Scientist: A tyrosine stands out on the first strand of our target, a plasmid stabilization protein from Verrucomicrobiae. The binder is an antibody Fv.

The target sequence is: MTYEFHPAAEQEYADAAHWYEDQVEGLGGRFAAAIGQAVMSILKEPGRFQHLGDGLRVFRLNRWPYKLYYGYDQGGSHIRIVCVMHQKRQPEYWMERLRR

The starting Fv is: VH: QVQLQESGGDLVKPGGSLRLSCAASGFTFDDYWMNWVRQAPGKGLEWLSSISDDGDIINYADSVKGRFTISRDNAKNSLYLQMNSLRAEDTAVYYCARTDLEDDPFSALGYWGQGTLVTVSS VL: QSALTQPPSASGSPGQSVTISCTGTSSDIGLSFYVSWYQQHPGKAPKLMIYEVSKRPSGVPDRFSGSKSGNTASLTVSGLQAEDEADYFCSSVTVSLRTVFGGGTKLTVL

The predicted pose of the binder on its target:
């Protein structure tokens, strides 16, 4: 099984953490740690979190208004984080990342 | 004491294949992510691949993806690197390395072997 | 090509302090908790000196310290001793679980 983070999702992660750091010193770092913990949870049990169809799943961060969308097929050869999304946004802007 | 010992380094021609092994002792091998890192003569360190404690999650550097295959045998406390389609730029000392923390893919590399030399030349 | 930029050399006299910089992107350094520093003597394997930006493994003297500001991580070696003469590499683990290294800095103790 392989794992990757879509470049656009990596940028969304960085932008969100920078925004939090600008609000309160140290807060961006706490957000980054929460994303790391979410990745560890997904890697440990990739089939545990809500399935949205066609192998797409969502992990909801506990104390942050963000979701991680990831691809994981059943029996599962690959995990791909496709979006780090604020909960108030809608998914249409990143759906193109699901294309091969 | 944690010990890691690489073996299998050799002189090979371009396009050839080689399999490296890393024997682990002094710790519970299947609790830790393992890594391969190389260092070309006189150059810096280049991370190549990581493999999770149970072997289920594998990552590769772009420079070796499709040519190199990491694997582990937890029953034998051994880590492997199968290297195919070797090129002159693959000439390096190859290190196996264990994460400092158990079951943590983000952990620093706390323990290293002494390395095995791979030379790729005509 | 190293993903992280370090000066190729640094020097100081015994007893002085030297700081080695490591600059990367926001993803590699600025936002990463997973910045590490490794010491390598000639012919030897690297040794972990600093992890998680500023933490020291057991057995590493407290004269080795790490910090980060913006997209630059720093290793400071205070009270320089002859045995500190070595190559030093910074490293980061990204959210893609890729480890990136700096090009290394040769520290000379004068």
């Amino acid at each position: 099984m392989t794992y990757e983070f879509h470049p656009a999702a990596e940028q969304e992660y960085a932008d969100a953490a920078h925004w939090y750091e600008d609000q309160v010193e140290g807060l961006g770092g706490r957000f980054a740690a929460a994303i790391g913990q979410a990745v560890m949870s997904i890697l440990k049990e990739p089939g545990r979190f809500q399935h949205l169809g066609d192998g797409l799943r969502v992990f909801r961060l506990n104390r942050w208004p963000y979701k991680l969308y990831y691809g994981y097929d059943q029996g599962g050869s690959h995990i791909r984080i496709v979006c780090v999304m604020h909960q108030k946004r809608q998914p249409e802007y990143w759906m193109e990342r699901l294309r091969r | 004491q944690v010990q890691l010992q690489e073996s299998g380094g050799d002189l090979v021609k371009p396009g050839g294949s080689l399999r490296l092994s890393c024997a682990a002792s002094g710790f519970t091998f299947d609790d830790y992510w393992m890594n391969w890192v190389r260092q070309a003569p006189g150059k810096g360190l280049e991370w190549l691949s990581s493999i999770s404690d149970d072997g289920d999650i594998i990552n590769y550097a772009d420079s070796v993806k499709g040519r190199f295959t990491i694997s582990r045998d937890n029953a034998k406390n051994s880590l492997y690197l199968q290297m195919n389609s070797l090129r002159a730029e693959d000439t390096a000392v190859y290190y196996c390395a264990r994460t400092d923390l158990e079951d943590d893919p983000f952990s620093a590399l706390g323990y290293w072997g002494q390395g095995t030399l791979v030379t790729v030349s005509s | 090509q190293s993903a992280l930029t370090q000066p190729p050399s640094a020097s100081g006299s015994p007893g002085q302090s030297v700081t080695i910089s490591c600059t990367g992107t926001s993803s590699d350094i600025g936002l990463s908790f997973y910045v590490s520093w490794y010491q390598q003597h000639p012919g030897k394997a690297p040794k972990l000196m600093i992890y998680e930006v500023s933490k020291r493994p057991s057995g590493v003297p407290d004269r080795f310290s790490g910090s980060k500001s913006g997209n630059t991580a720093s290793l400071t070696v205070s009270g320089l001793q002859a045995e500190d003469e070595a190559d030093y590499f910074c490293s980061s683990v990204t959210v893609s679980l890729r480890t990136v290294f700096g090009g290394g800095t040769k520290l000379t103790v004068l």

How do they meet?

Colleague: Every structure and outcome here is computed, by assessing modelled interfaces, rather than measured. H: and L: mark the binder's heavy and light chains, numbered sequentially along each; unprefixed residues are the target's. CDR-H2 pairs with the backbone of Met1, CDR-L3 sits by that tyrosine, Tyr3, and CDR-H3 and CDR-L1 rest against helices.

Scientist: Do H:p.Ser107Thr and L:p.Ser96Asn make the association less stable?

Colleague: Yes, it is predicted to be less stable. H:Ser107 has no lasting contact, while L:Ser96 grazes Tyr3, Phe5 and Glu10. Both replacements are larger and still polar, but the mutant cannot be placed reliably, so the contacts leave the loss unexplained.

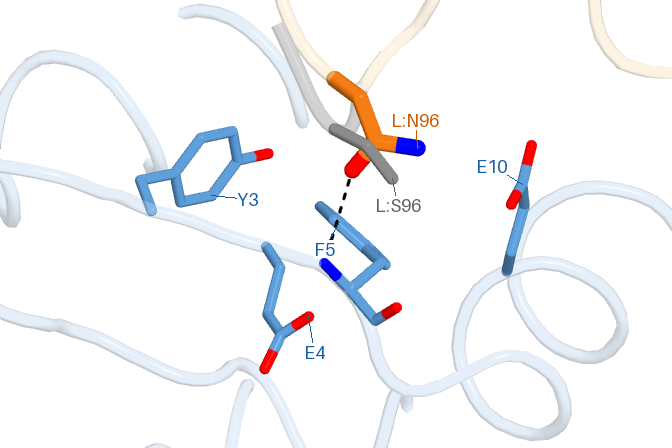
L:p.Ser96Asn, with the old side chain gray, the new one orange, and target Tyr3, Glu4, Phe5 and Glu10 blue. Each close-up shows one of several predicted models, with close polar atoms joined by dashes; some don't hold up in repeat predictions, and the text doesn't count them.

Scientist: Do H:p.Ile57His, L:p.Phe33Leu and L:p.Val95Ser make it bind better?

Colleague: No, predicted binding is far worse. In the parent sequence, our best so far, H:Ile57 lies against Met1 and Leu43, L:Phe33 against Gly29 and Ala33, and L:Val95 against Phe5, Glu10 and Tyr13. The new arrangement is uncertain, but making two hydrophobic contact residues polar may be costly.

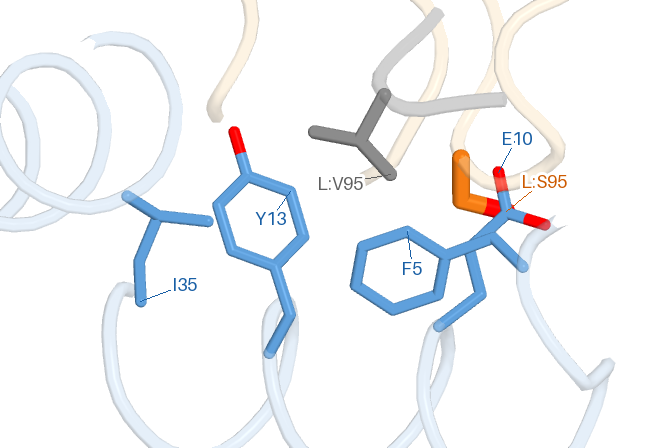
L:p.Val95Ser overlaid on the parent's pose, with Phe5, Glu10, Tyr13 and Ile35.

Scientist: Do H:p.Ile57Val, L:p.Val95His and L:p.Ser96Tyr improve binding, or are they a liability?

Colleague: They are a large predicted liability, with no dependable pose. Valine shortens the side chain facing Met1 and Leu43, while neighboring polar rings in CDR-L3 may be hard to accommodate near Phe5.

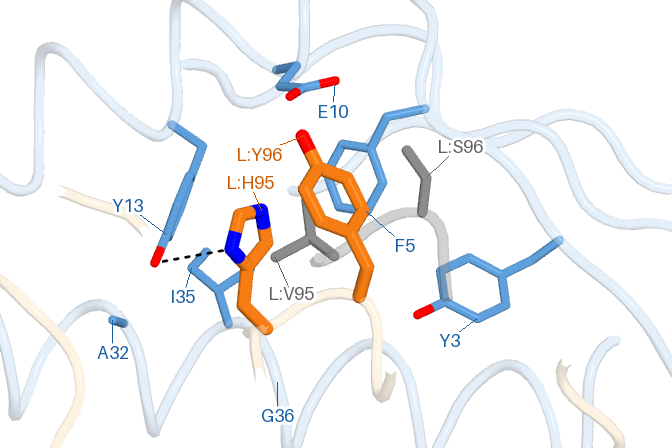
L:p.Val95His and L:p.Ser96Tyr with Tyr3, Phe5, Tyr13 and Ile35.

Scientist: Do H:p.Asp103Ile, L:p.Phe33Leu and L:p.Ser96Thr destabilize the complex?

Colleague: Yes, the modelled association is much less stable. Isoleucine cannot keep H:Asp103's salt bridge to Lys44, leucine removes the ring beside Gly29 and Ala33, and threonine adds a branch near Tyr3. The mutant's placement is unclear, and no single mutation can take the blame.

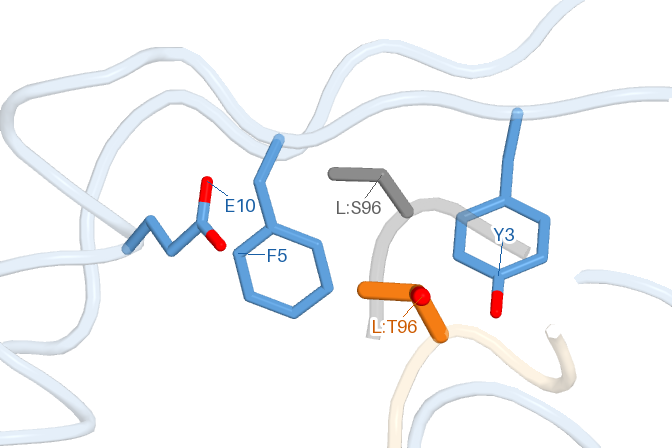
L:p.Ser96Thr with Tyr3, Phe5 and Glu10.

Scientist: Does binding go up with L:p.Tyr34Gln and L:p.Val95Phe?

Colleague: No, predicted binding stays about the same, so the parent sequence stands. L:Phe95 keeps the backbone hydrogen bond to Tyr3 and contacts with Phe5 and Tyr13, trading Glu10 for Ala32 and Ile35. L:Gln34 loses tyrosine's faint contact with Gly36. A nonpolar ring apparently fits at L:95, though the two effects could offset each other.

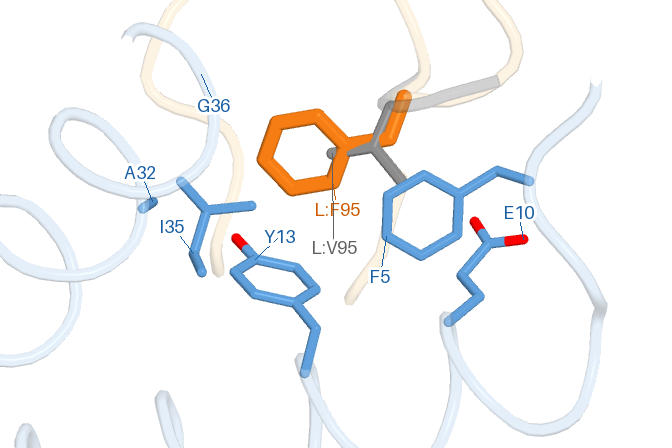
L:p.Val95Phe with Phe5, Tyr13, Ala32 and Ile35.

Scientist: Are H:p.Ile57Phe, L:p.Tyr34Trp and L:p.Leu97Tyr an improvement or a liability?

Colleague: A major liability, by prediction. The original residues meet Met1 and Leu43, brush Gly36, and lean on Tyr3, respectively. All three grow, so crowding is plausible, but there is no trustworthy structure to show it.

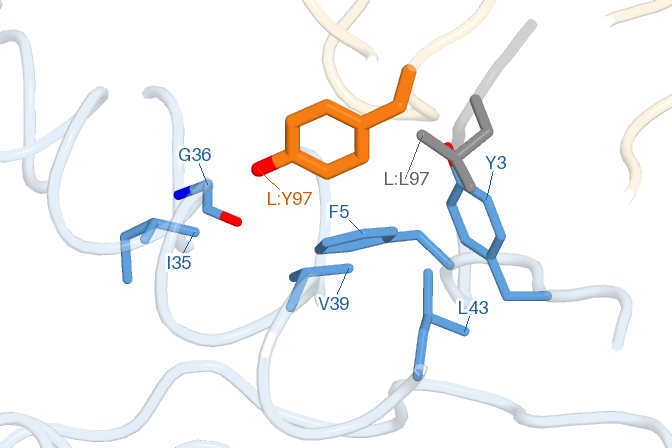
L:p.Leu97Tyr with Tyr3, Phe5, Val39 and Leu43.

Scientist: Do H:p.Ile57Phe, L:p.Phe33Met and L:p.Ser96Met weaken the association?

Colleague: Yes, computed stability falls. A ring replaces the branched chain against Met1 and Leu43, and flexible methionines replace the ring by Ala33 and the serine by Phe5. Where they settle is unresolved, leaving the cause open.

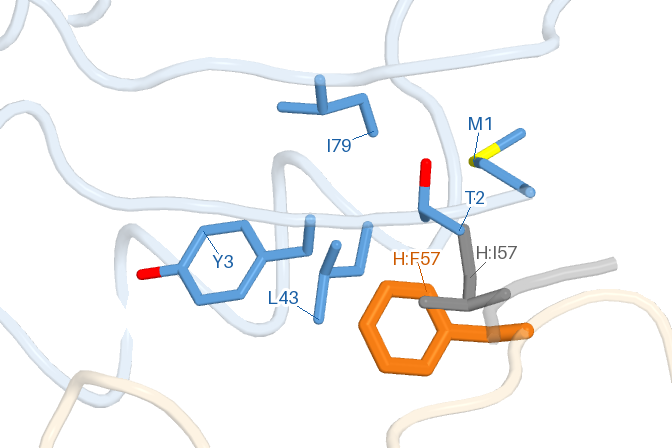
H:p.Ile57Phe with Met1, Tyr3, Leu43 and Ile79.

Scientist: Does the Fv bind better with H:p.Pro105Val, L:p.Ser26His and L:p.Leu31Glu?

Colleague: No, it is expected to bind far worse. H:Pro105 originally touches Met40, L:Ser26 touches His18, and L:Leu31 covers Ala14, Ala17 and His18. No convincing pose emerges, but placing a charge against those alanines could carry a desolvation cost.

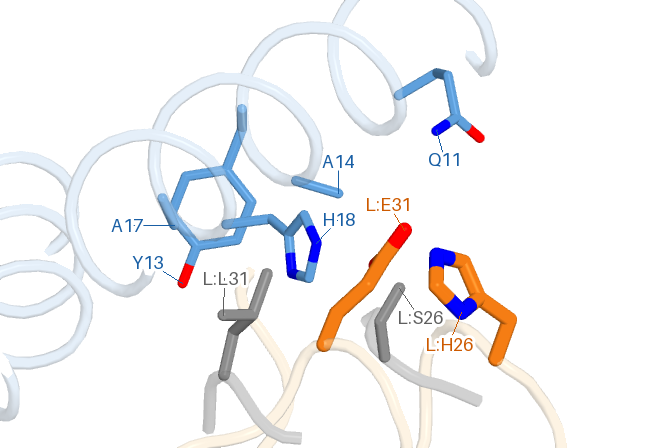
L:p.Leu31Glu and L:p.Ser26His with Ala14, Ala17 and His18.

Scientist: Do H:p.Ile57Val, H:p.Asp103Pro and L:p.Val95Thr help or hurt?

Colleague: They hurt predicted binding greatly, and the new contacts are uncertain. The side chain at Met1 shrinks and Lys44 loses its charged partner. Threonine retains valine's shape but brings a hydroxyl, which may suit Phe5 and Tyr13 poorly.

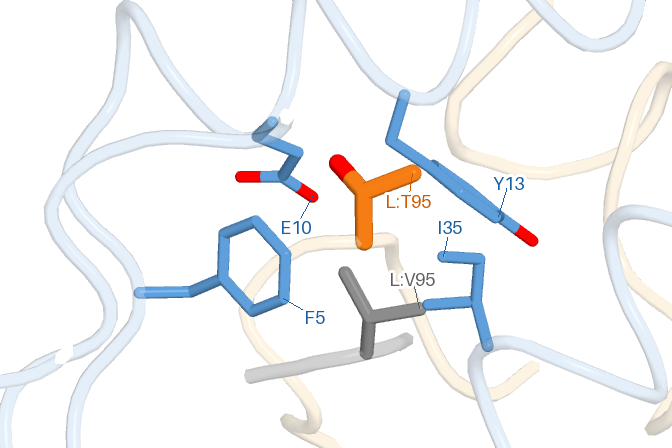
L:p.Val95Thr overlaid on the parent's pose, with Phe5, Glu10, Tyr13 and Ile35.

Scientist: Is the association less stable with H:p.Asn59Met, H:p.Pro105Ile and H:p.Phe106Val?

Colleague: Yes, far less stable in the prediction. H:Asn59 only skims Tyr3, but H:Pro105 meets Met40 and H:Phe106 spans Gly36, Val39 and Met40. Glycine leaves room on a helix for a ring, which valine may fail to fill, although the mutant's geometry is unsettled.

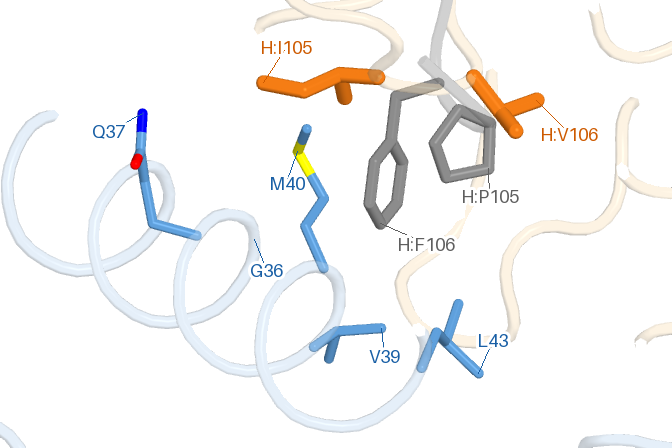
H:p.Pro105Ile and H:p.Phe106Val overlaid on the parent's pose, with Gly36, Val39 and Met40.

Scientist: Do H:p.Ile58Gln and L:p.Phe33Pro make it bind better?

Colleague: Yes, predicted binding goes up, and this mutant becomes the parent sequence. H:Gln58 keeps the backbone pairing with Met1. L:Pro33 retains Ala33 but gives up Gly29, while L:Leu31 gains Glu21. Proline may favorably shape CDR-L1, but its contribution cannot be separated from glutamine's.

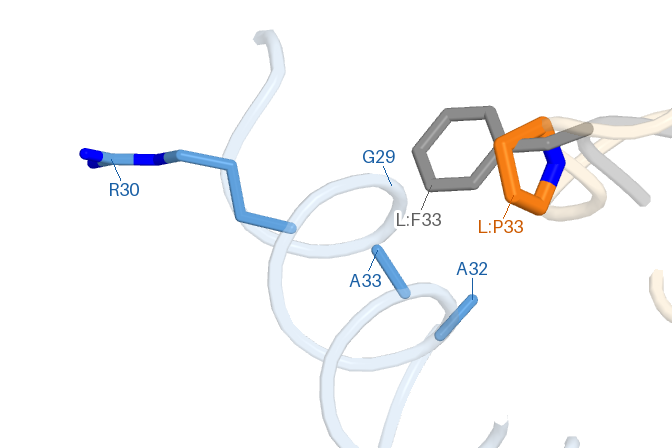
L:p.Phe33Pro with Gly29, Arg30, Ala32 and Ala33.

Scientist: Do H:p.Pro105Ala, L:p.Leu31Tyr and L:p.Val95Pro improve binding, or are they a liability?

Colleague: They improve modelled binding, and all three carry forward. L:Tyr31 keeps leucine's contacts with Ala17, His18 and Glu21, reaches Gly28 and hydrogen-bonds to His18. A ring with a polar tip seems suited to that mixed surface. L:Pro95 preserves valine's contacts and may stiffen the loop. H:Ala105 still meets Met40, where H:Trp33 gains contact and H:Asp104 loses it. The credit belongs to the combination.

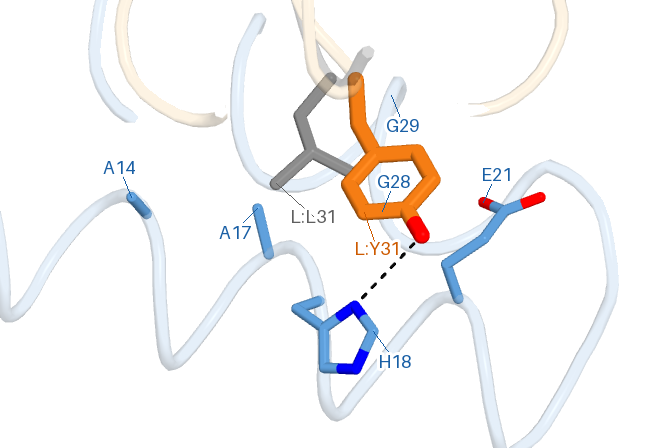
L:p.Leu31Tyr with Ala17, His18, Glu21 and Gly28.

Scientist: Do L:p.Pro33Glu, L:p.Ser96Pro and L:p.Leu97Trp make the association less stable?

Colleague: Yes, predicted stability drops sharply, and the Fv has no clear position. Glutamate puts charge where proline meets Ala33. Near Tyr3, a second consecutive proline could distort CDR-L3, and tryptophan could overfill leucine's space.

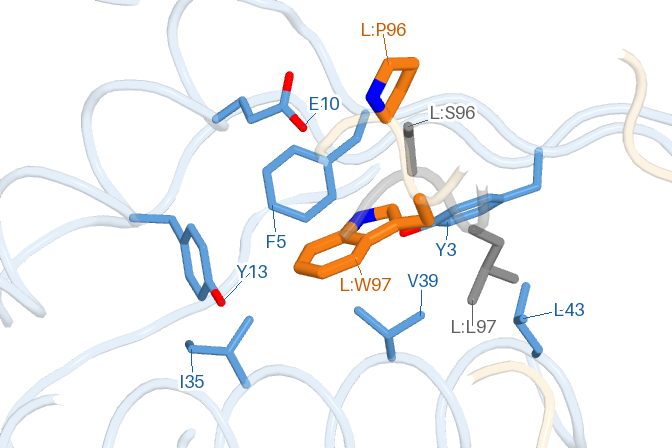
L:p.Leu97Trp and L:p.Ser96Pro overlaid on the parent's pose, with Tyr3, Phe5, Ile35 and Val39.

Scientist: Does binding go up with H:p.Asp56Asn, L:p.Tyr34Trp and L:p.Ser96Phe?

Colleague: Yes, predicted binding rises greatly, making this the parent sequence. Where serine only grazes Tyr3 and Phe5, L:Phe96 makes a backbone hydrogen bond to Tyr3 and nestles among Phe5, Ala9, Glu10, Tyr13, Ile35, Ile81 and Val84. H:Asn56 keeps the Met1 backbone bond, and L:Trp34, like tyrosine, only brushes Ala32, Ala33 and Gly36.

Elsewhere, H:Gln58 gains a backbone bond with Tyr3 as L:Pro95 loses its own, and H:Phe106 and L:Pro33 release Val39 and Ala33, respectively. Filling the largely hydrophobic pocket between strands and helices is the likeliest explanation, though the phenylalanine is not tested alone.

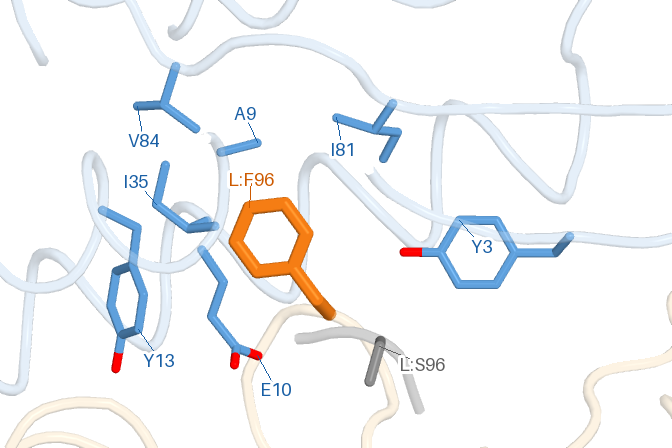
L:p.Ser96Phe with Tyr3, Ala9, Tyr13, Ile35, Ile81 and Val84.

Scientist: Are H:p.Asn56Asp, L:p.Tyr31Ile and L:p.Phe96Ser an improvement or a liability?

Colleague: A large computed liability. H:Asp56 retains the Met1 bond, but L:Ser96 vacates the pocket. L:Ile31 touches Tyr13, Ala17 and His18, losing Glu21, Gly28 and tyrosine's hydrogen bond. The salt bridge from H:Lys65 to Glu4 also goes. L:Trp34 remains, so it does not sustain the gain against these changes.

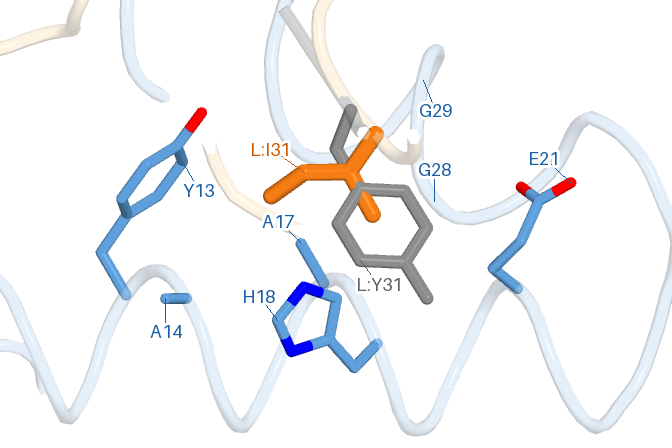
L:p.Tyr31Ile with Tyr13, Ala17, His18 and Glu21.

Scientist: Do H:p.Ile57Val, H:p.Gln58Ile and L:p.Phe96Tyr destabilize the complex?

Colleague: Yes, it is predicted to be much less stable. L:Tyr96 keeps Phe5, Glu10 and Tyr13 but loses Ala9, Ile35, Ile81, Val84 and the Tyr3 bond, suggesting the pocket accommodates a hydroxyl poorly. H:Val57 also loses Met1, which may contribute, while H:Ile58 preserves the backbone pairing.

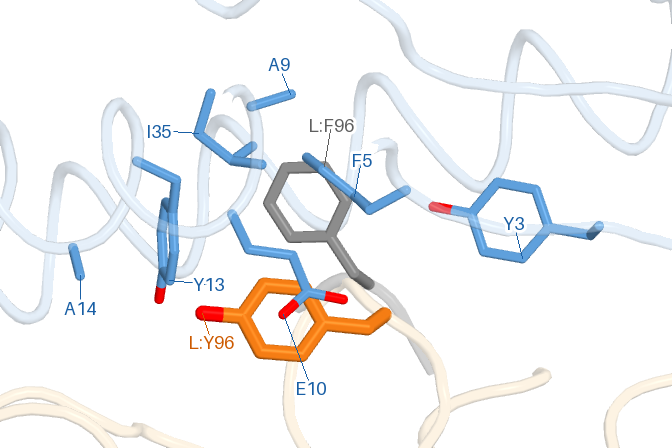
L:p.Phe96Tyr with Phe5, Ala9, Glu10, Tyr13 and Ile35.

Scientist: Do H:p.Ile57Val, H:p.Asn59Gln and L:p.Tyr31Ser make it bind better?

Colleague: No, modelled binding is worse. Here H:Val57 retains both Met1 and Leu43. H:Gln59 stays against Tyr3 and adds a hydrogen bond to its backbone, but H:Gln58 loses its bond there, and the Glu4 salt bridge disappears. L:Ser31 bonds to Ala17's backbone while giving up His18 and Glu21. Although L:Ser26 picks up His18, the new bonds apparently fail to repay the losses.

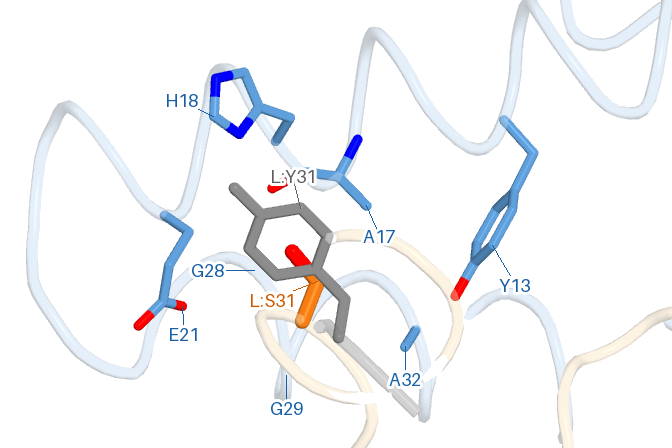
L:p.Tyr31Ser with Ala17, His18, Glu21 and Gly28.

Scientist: Which design is best overall?

Colleague: The one combining H:p.Asp56Asn, H:p.Ile58Gln, H:p.Pro105Ala, L:p.Leu31Tyr, L:p.Phe33Pro, L:p.Tyr34Trp, L:p.Val95Pro and L:p.Ser96Phe. It is predicted to bind far better than the start, with a confidently modelled interface.

Its sequence is: VH: QVQLQESGGDLVKPGGSLRLSCAASGFTFDDYWMNWVRQAPGKGLEWLSSISDDGNIQNYADSVKGRFTISRDNAKNSLYLQMNSLRAEDTAVYYCARTDLEDDAFSALGYWGQGTLVTVSS VL: QSALTQPPSASGSPGQSVTISCTGTSSDIGYSPWVSWYQQHPGKAPKLMIYEVSKRPSGVPDRFSGSKSGNTASLTVSGLQAEDEADYFCSSVTPFLRTVFGGGTKLTVL

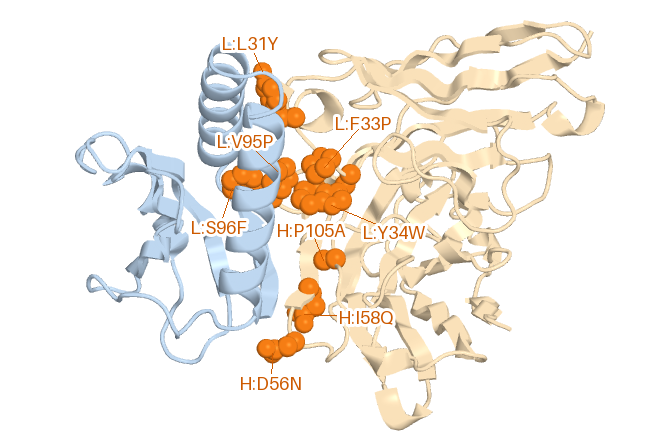
The whole final complex, with the target pale blue, the binder pale orange, and side chains differing from the start as orange spheres.

Scientist: So what does this target want from a binder?

Colleague: The predictions favor a nonpolar ring, L:Phe96, reaching Ile35, Ile81 and Val84, flanked by nonpolar L:Pro95 and L:Leu97. On the helices, they favor L:Tyr31 for packing and hydrogen bonding at His18, with L:Pro33 nearby, and H:Phe106 over Gly36 and Met40. Along the first strand, they favor CDR-H2 backbone pairing with Met1 and Tyr3, and hydrophobic H:Ile57 against Met1 and Leu43. Positive H:Lys65 and L:Arg98 complement Glu4 and Glu10.

They disfavor combinations with serine or tyrosine at L:96, polar residues at L:95, smaller or charged residues at L:31, bulky rings at H:57 or L:97, or valine at H:106. Since every mutant changes several residues, each preference remains an inference.